# Variants of a minibinder against leucine-responsive regulatory protein

The target is leucine-responsive regulatory protein, a bacterial transcription regulator, here from Pseudomonadota. The site on it comprises one face of a helix, a neighbouring strand and the adjoining loops.

Target sequence: MQSKNFDPTDMQILAALQADGRLSSAELAERVSLTPSPCWRRVKRLEDDGVIRGYRADVDVKKLGFGVTAFVWISLDKKGAEHVRAFEDAIRTIPEVLTCHCVSGRYDHQLTVIARDLDTFGDLTRYVLGALPGVKEVYTSFVLKEVKGAGQAVSLPLA

Starting design, a minibinder of 85 residues: SEEEEVKEFHKFALKVFKFLVSIVKKAEKEGVDTTEVKKDIKEIIKAFKEFKGAPPEEKLQLIKDIISMIDNAAFFRFLIAWGRQ

Predicted starting complex, target first:
């Protein structure tokens, strides 16, 4: 349970930075009706507290030639902690796997996977994903259209 | 537009179907039993024929259904066939 309270100004700062992470301190302060010093201190606190985890470019990988995106669900035949750790460690080394989440339900892990084309995706599936420790079942769903992306700015409600 | 999405999804469906057929041929050469996935292929071909003759307002959903049929057959059969060799 978080003991810290975030006020409306903190939420405005977060929304502005989610929309444009390249705002200067002066630009950000103007948008949230602060002078630069108080604004900078709020941003610094949000960073130090880990609310802001970092800044990065939002890259359209399709424009870089990655024409295949798929969600992949994996079940493991052995679920002991050592076996799960071996699988998860191996996943971390695969650049084509953009995300991996341990999930509840029928499957054990859900992945987001990109590839340049279907032939490359097939090779990745056969030689890389299929070689992961303990993989019992793989289910794949090709992404046809991205309706809403993960990095979009949000307006978060106050408690 | 919806017409542009249908064309794009149709091109993708054909590419994925060719990929599925390629996987099945390779698995068959390696001695894997492809009886069930060949039934899936026949149903997918039938679905493409239905898509061709369908009224425009039905085509988007039909092509999405075809891609779903291919996805399930291609990946489950692909992993099983090659993982067991």
């Amino acid at each position: 349970m978080q003991s810290k309270n975030f006020d409306p100004t903190d939420m405005q700062i977060l929304a502005a930075l989610q929309a444009d992470g390249r705002l200067s301190s002066a630009e950000l302060a103007e948008r949230v009706s602060l002078t630069p010093s108080p604004c900078w201190r709020r941003v610094k606190r949000l960073e130090d507290d880990g609310v802001i985890r970092g800044y990065r470019a939002d890259v359209d990988v399709k424009k870089l030639g990655f024409g295949v995106t798929a969600f992949v669900w994996i079940s493991l035949d052995k679920k002991g902690a050592e076996h799960v750790r071996a699988f998860e460690d191996a996943i971390r080394t695969i650049p084509e796997v953009l995300t991996c989440h341990c999930v509840s339900g029928r499957y054990d892990h859900q992945l987001t996977v990109i590839a340049r084309d279907l032939d490359t995706f097939g090779d990745l599936t056969r030689y890389v994903l299929g070689a992961l420790p303990g993989v019992k079942e793989v289910y794949t769903s090709f992404v046809l259209k991205e309706v809403k992306g993960a990095g979009q700015a949000v307006s978060l409600p106050l408690a | 537009s919806e017409e542009e999405e249908v064309k794009e999804f149709h091109k993708f469906a054909l590419k994925v179907f060719k990929f599925l057929v390629s996987i099945v041929k390779k698995a068959e050469k390696e001695g894997v039993d492809t009886t069930e996935v060949k039934k899936d292929i026949k149903e997918i071909i039938k679905a493409f024929k239905e898509f061709k003759g369908a009224p425009p307002e039905e085509k988007l959903q039909l092509i999405k259904d075809i891609i779903s049929m291919i996805d399930n057959a291609a990946f489950f059969r692909f992993l099983i066939a090659w993982g067991r060799q």

All structures and binding outcomes here are computed predictions, with no affinity measurements behind them.

On the target, the helical part of the site runs from Leu118 to Gly130 and the strand from Lys136 to Phe142, followed by a loop carrying Leu144 and Lys145. The starting binder meets this surface with helices 1 and 3. Each trial alters the best design so far, called the incumbent, and is compared with it.

## Contacts along binder helices 1 and 3

Trial 1 changes binder Lys15 to Gln, and the variant ranks about the same as the start. Both side chains only graze target Leu118 from helix 1, which suggests that the charge here matters little. A new contact between binder Arg84 and target Val135 brings no evident benefit, and the start remains the incumbent.

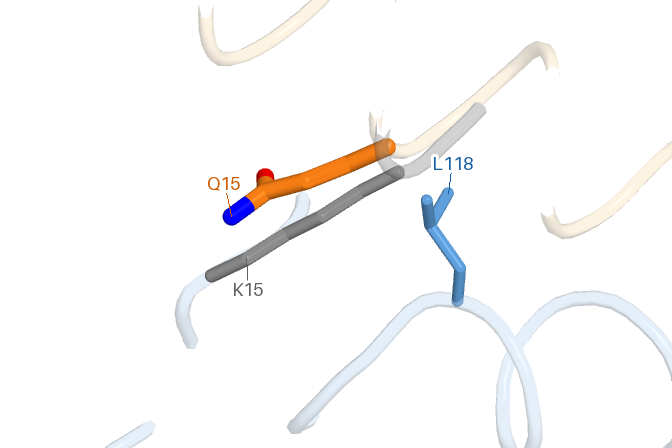
Binder Lys15 to Gln beside target Leu118, with the old side chain in gray, the new one in orange and the target in blue. Throughout, dashed lines are the polar contacts of just the one model drawn; the discussion ignores those that don't recur across predictions.

Trial 2 combines Phe12 to Tyr with Trp82 to Glu and is predicted to bind worse. In the incumbent, binder Phe12 rests against target Phe142 and Leu144, and binder Trp82 lies against target Arg126. The variant cannot be placed reliably, so its contacts are unknown. A hydroxyl in a nonpolar patch could be costly, as could the loss of the indole, but the trial does not separate them.

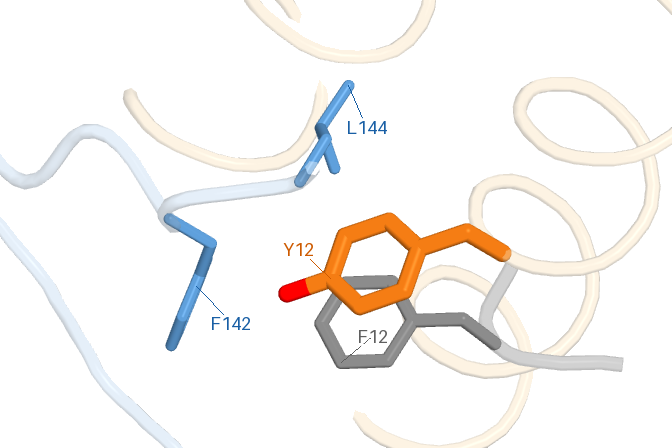
Binder Phe12 to Tyr, with target Phe142 and Leu144.

In trial 3, Asp71 to Glu and Phe75 to His together leave predicted binding essentially unchanged. Binder Glu71 keeps the aspartate's packing and backbone hydrogen bond with target Phe142 and also reaches Ser141. Binder His75 touches target Tyr139, whereas Phe75 has no consistent partner in the starting model. The changes may each be neutral or may cancel, and the pair is not kept.

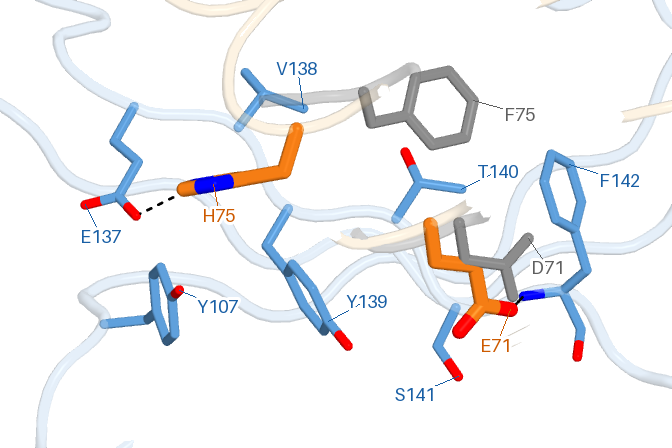
Binder Asp71 to Glu and Phe75 to His, with target Tyr107 and the strand from Glu137 to Phe142.

Trial 4, Phe78 to Gln, ranks worse. Binder Phe78 makes no persistent contact with the target, and the variant has no dependable pose, so contacts do not explain the result. The ring may support the binder's own fold around helix 3.

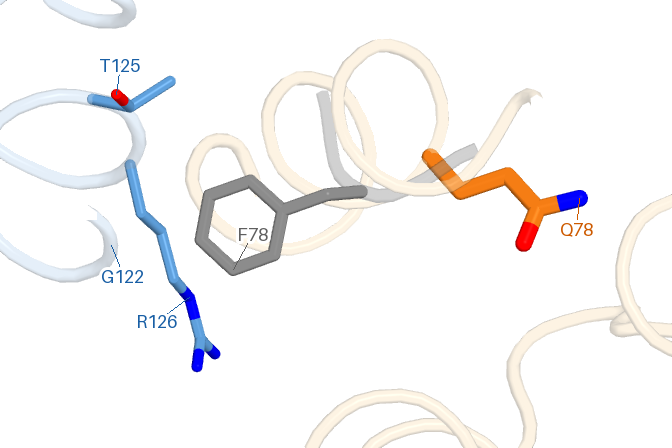
Binder Phe78 to Gln, with target Gly122, Thr125 and Arg126.

Trial 5 changes Asp71 to Gly, and the design is about as likely to bind as the incumbent, by the model. Glycine gives up the hydrogen bond and packing at target Phe142 and only brushes Thr140, while binder Asn72 gains packing against target Tyr139. Either the aspartate contributes little overall or the neighbouring contact compensates. Asp71 stays.

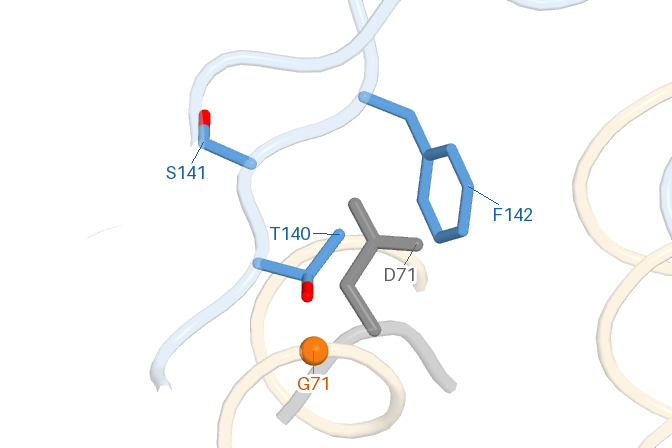
Binder Asp71 to Gly, with target Thr140, Ser141 and Phe142.

With Phe12 to Leu, trial 6 is expected to give a weaker binder. No reliable pose emerges once the binder loses the ring that lies against target Phe142 and Leu144. Because this change is made alone and leucine is also nonpolar, the position probably depends on the size or flat shape of phenylalanine as well as its hydrophobicity.

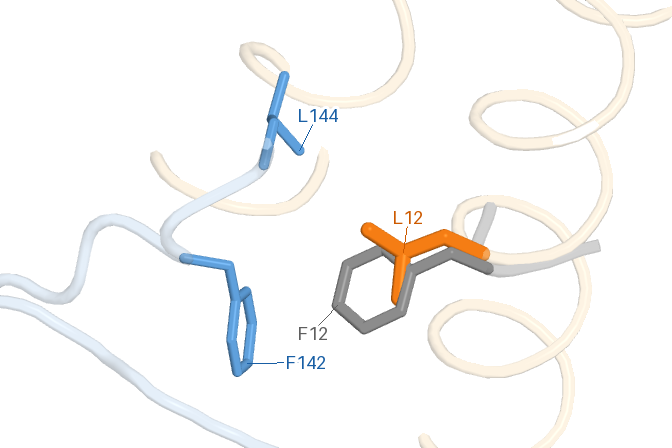
Binder Phe12 to Leu, with target Phe142 and Leu144.

Trial 7 pairs Phe9 to Asn with Glu30 to Trp and is predicted to destabilize the complex. In the incumbent, binder Phe9 covers target Leu144 and binder Glu30 just reaches target Arg126; the variant's placement is uncertain. Asparagine is a poor partner for leucine, and tryptophan removes a negative charge near an arginine, so either change could be responsible.

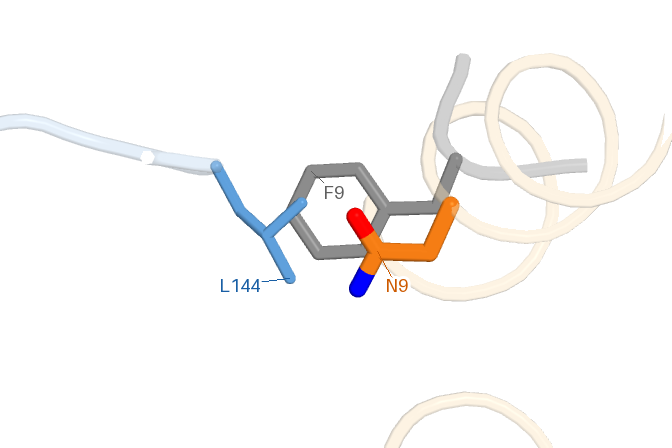
Binder Phe9 to Asn, with target Leu144.

Trial 8, Val16 to Leu with Trp82 to Tyr, ranks level with the incumbent and is not carried forward. The original binder residues contact target Leu118 and Arg126, respectively. Both replacements preserve the general character of the side chain, which may explain the tie, but there is no trustworthy pose against which to check this.

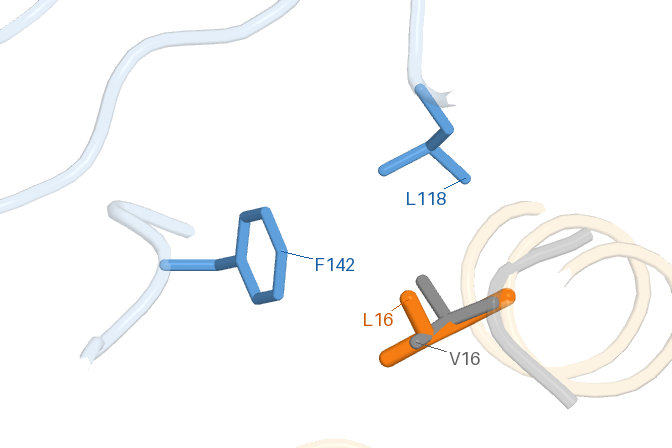
Binder Val16 to Leu, with target Leu118 and Phe142.

## The surface around target Phe142 and Leu118

Trial 9 makes the change Asp71 to Glu alone, and the variant is predicted to bind better. The binder keeps its packing and backbone hydrogen bond at target Phe142 and adds contact with Ser141. The extra methylene plausibly lets the carboxylate reach the strand more comfortably. The result also suggests that His75 offsets this benefit in trial 3. Glu71 enters the incumbent.

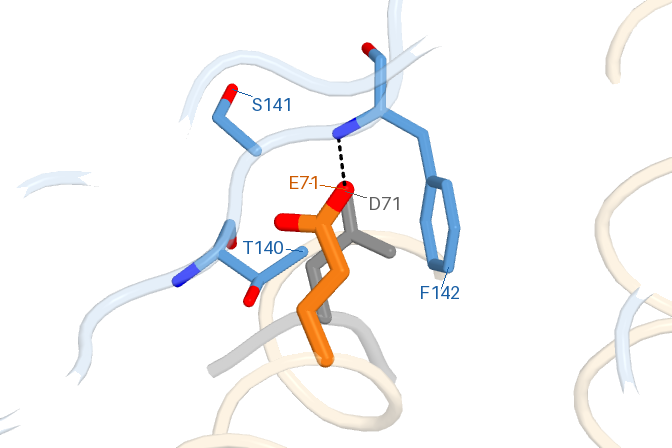
Binder Asp71 to Glu, with target Thr140, Ser141 and Phe142.

In trial 10, Phe19 to Leu with Gly83 to Ser ranks worse than the new incumbent. Binder Leu19 touches target Leu118 and Asp119, as the phenylalanine does, and Ser83 meets target Arg126 more fully than glycine. Elsewhere, binder Phe12 gains target Leu118, while binder Ile80 loses target Thr125. The smaller side chain at 19 or the added bulk at 83 may disturb the fit against the target helix.

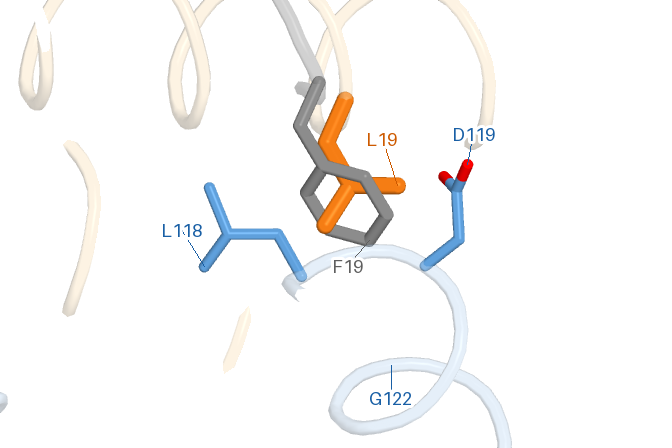
Binder Phe19 to Leu, with target Leu118, Asp119 and Gly122.

Trial 11 combines Glu5 to Asp with Val16 to Leu and is predicted to stabilize the complex. Binder Asp5 retains the salt bridge to target Lys145, and Leu16, like the valine, contacts target Leu118 and Phe142. Binder Arg84 loses a hydrogen bond to the backbone of target Gly130. These contacts do not account for the gain. Leucine may fill the nonpolar space more completely, but neither change is tested alone. Both are carried forward.

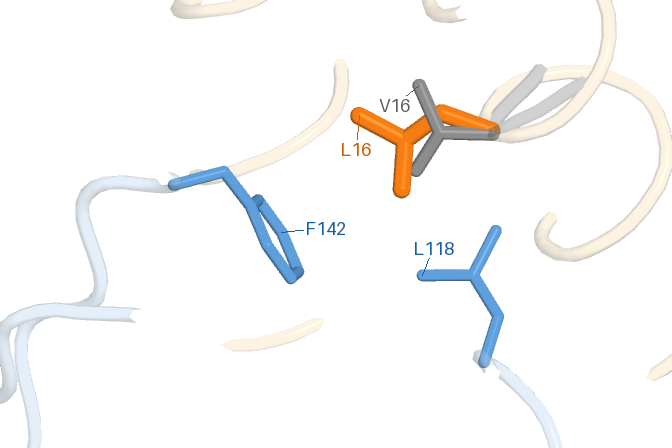
Binder Val16 to Leu, with target Leu118 and Phe142.

Trial 12 changes Glu71 to Leu, and the result is expected to be a far weaker binder. Leucine still lies against target Ser141 and Phe142 but cannot hydrogen bond to the backbone. Binder Asp5 and Leu16 also lose packing against target Lys145 and Phe142, respectively, although binder Phe76 gains target Val138 and Arg84 regains its bond to target Gly130. Since glycine is tolerated in place of aspartate in trial 5, the missing bond is probably only part of the cost. A bulky nonpolar group may also shield the polar backbone from water without offering it a partner.

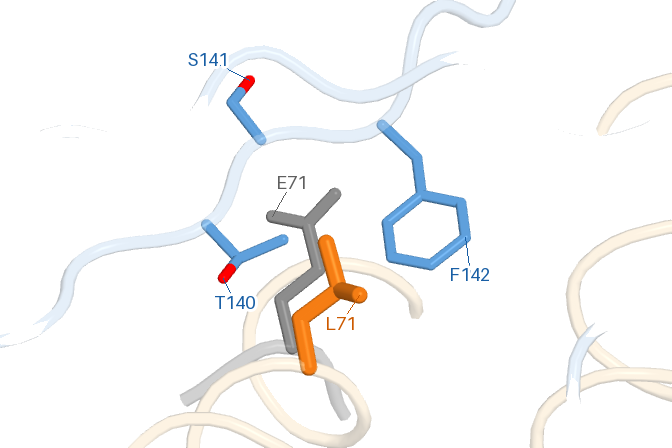
Binder Glu71 to Leu, with target Thr140, Ser141 and Phe142.

Trial 13, Phe19 to Ile, ranks far worse. In this incumbent, the binder's ring spans target Leu118, Asp119 and Gly122. Isoleucine no longer reaches Gly122, and binder Lys15 loses its contact with target Leu118. Glycine leaves a shallow hollow on a helix surface, which a flat ring probably covers better than a shorter, branched side chain. That reading also fits the Leu19 variant in trial 10.

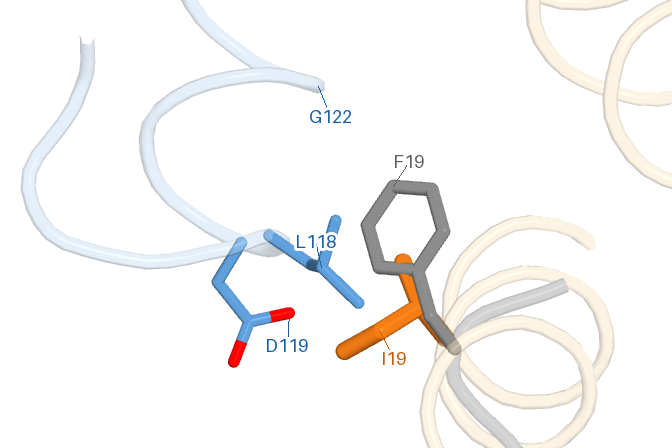
Binder Phe19 to Ile, with target Leu118, Asp119 and Gly122.

## Binder helix 3 along the target strand

In trial 14, Phe76 to Tyr gives a design predicted to bind far better. The binder's ring keeps its contacts with target Glu137 and Tyr139, adds Val138, and now hydrogen bonds to Glu137. Binder Arg84 recovers its bond to the backbone of target Gly130, while Lys15 loses contact with target Leu118. The likely advantage is a hydroxyl that finds a polar partner at no cost to aromatic packing. Tyr76 joins the incumbent.

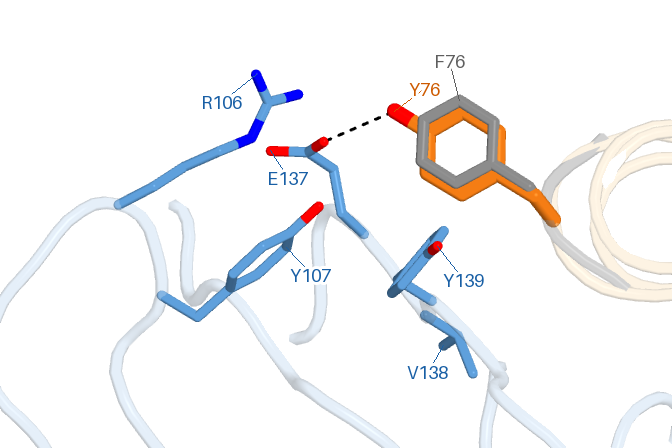
Binder Phe76 to Tyr, with target Arg106, Tyr107, Glu137, Val138 and Tyr139.

Trial 15 pairs Ile67 to Trp with Ile80 to Gln, making the design far less likely to bind, by the model. In the incumbent, binder Ile67 sits against target Leu144, and Ile80 against target Thr125 and Val138. The variant has no well-defined placement. Tryptophan may be too large for the first site, or glutamine too polar for the second, and both may contribute.

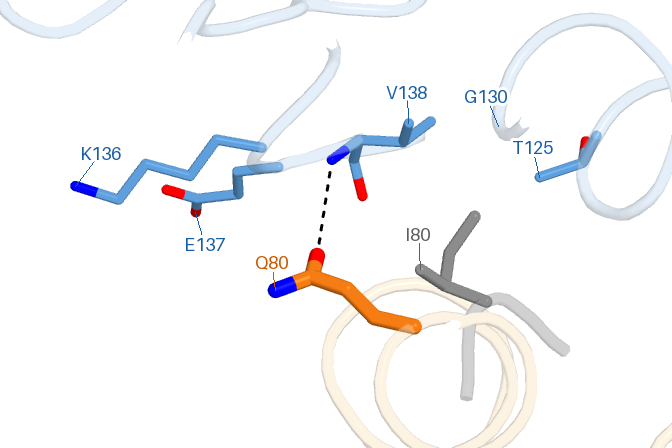
Binder Ile80 to Gln, with target Thr125, Gly130 and Lys136 to Val138.

Trial 16, Phe75 to Asn with Tyr76 to Trp, is predicted to destabilize the complex greatly. In contrast to the starting model, the incumbent has Phe75 nestled among target Phe121, Thr125, Thr140 and Phe142. Asn75 instead touches target Tyr139 and bonds to the backbone of Thr140, while Trp76 keeps none of the tyrosine's contacts. The binder shifts, with its Phe78 meeting target Thr125 and Val138 and its Leu79 leaving target Gly122, Thr125 and Arg126. The new contacts apparently cannot replace the old, though the loss cannot be assigned to either change alone.

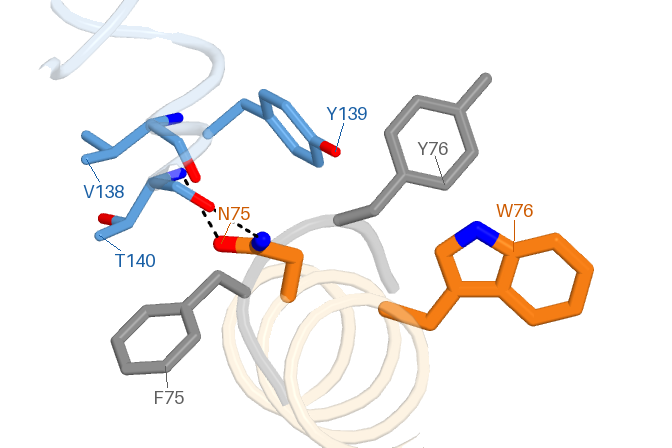
Binder Phe75 to Asn and Tyr76 to Trp, with the old binder laid onto the new pose beside target Val138, Tyr139 and Thr140.

Trial 17 changes Ile80 to Val and Arg84 to Glu, and the pair ranks far worse. Binder Val80 keeps target Val138 but loses Thr125. Binder Arg84 hydrogen bonds to the backbone of target Gly130, Val135 and Lys136, whereas Glu84 finds no lasting partner, consistent with a carboxylate being unable to donate to backbone carbonyls. Binder Tyr76 also loses target Val138, and Leu79 loses target Thr125. Looser packing, the lost bonds or both may underlie the result.

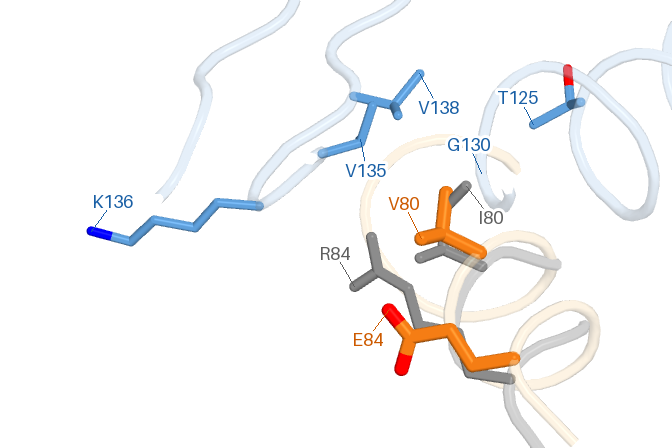
Binder Ile80 to Val and Arg84 to Glu, with target Thr125, Gly130, Val135, Lys136 and Val138.

## The interface as a whole

The best design overall comes from trial 14 and ranks far better than the start, with a confidently predicted interface. It carries Glu5 to Asp, Val16 to Leu, Asp71 to Glu and Phe76 to Tyr.

Final sequence: SEEEDVKEFHKFALKLFKFLVSIVKKAEKEGVDTTEVKKDIKEIIKAFKEFKGAPPEEKLQLIKDIISMIENAAFYRFLIAWGRQ

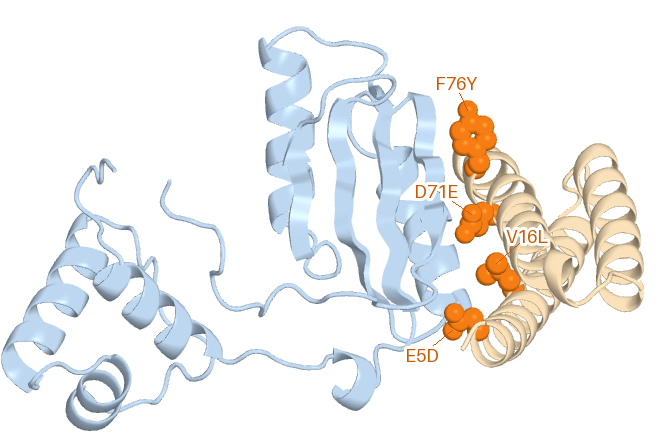
The whole final complex, with the target in pale blue, the binder in pale orange and the side chains that differ from the start as orange spheres.

On binder helix 1, the predictions favor a nonpolar face flanked by acidic residues. Single changes support phenylalanine at position 12, against target Phe142 and Leu144, and at position 19, over target Leu118 and Gly122. Binder Phe9 and Leu16 extend this face, and Asp5 and Glu30 form salt bridges with target Lys145 and Arg126, although these positions are varied only in pairs.

On helix 3, the predictions most clearly favor side chains that both pack along the target strand and hydrogen bond to it: glutamate at 71 for the backbone of target Phe142, and tyrosine at 76 for target Glu137. Paired changes and modelled contacts also support keeping binder Ile67, Phe75 and Ile80 for nonpolar packing, and Arg84 as a donor to the target backbone. Binder Leu79 and Trp82 complete the cover of the target helix.

The predictions argue against aliphatic replacements for the binder's rings at 12 and 19, leucine at 71 and glutamine at 78, even though Phe78 has no consistent target contact at the start. Less directly, they caution against polar residues at the nonpolar packing positions, tryptophan at 67 or 76, and a negative charge at 84.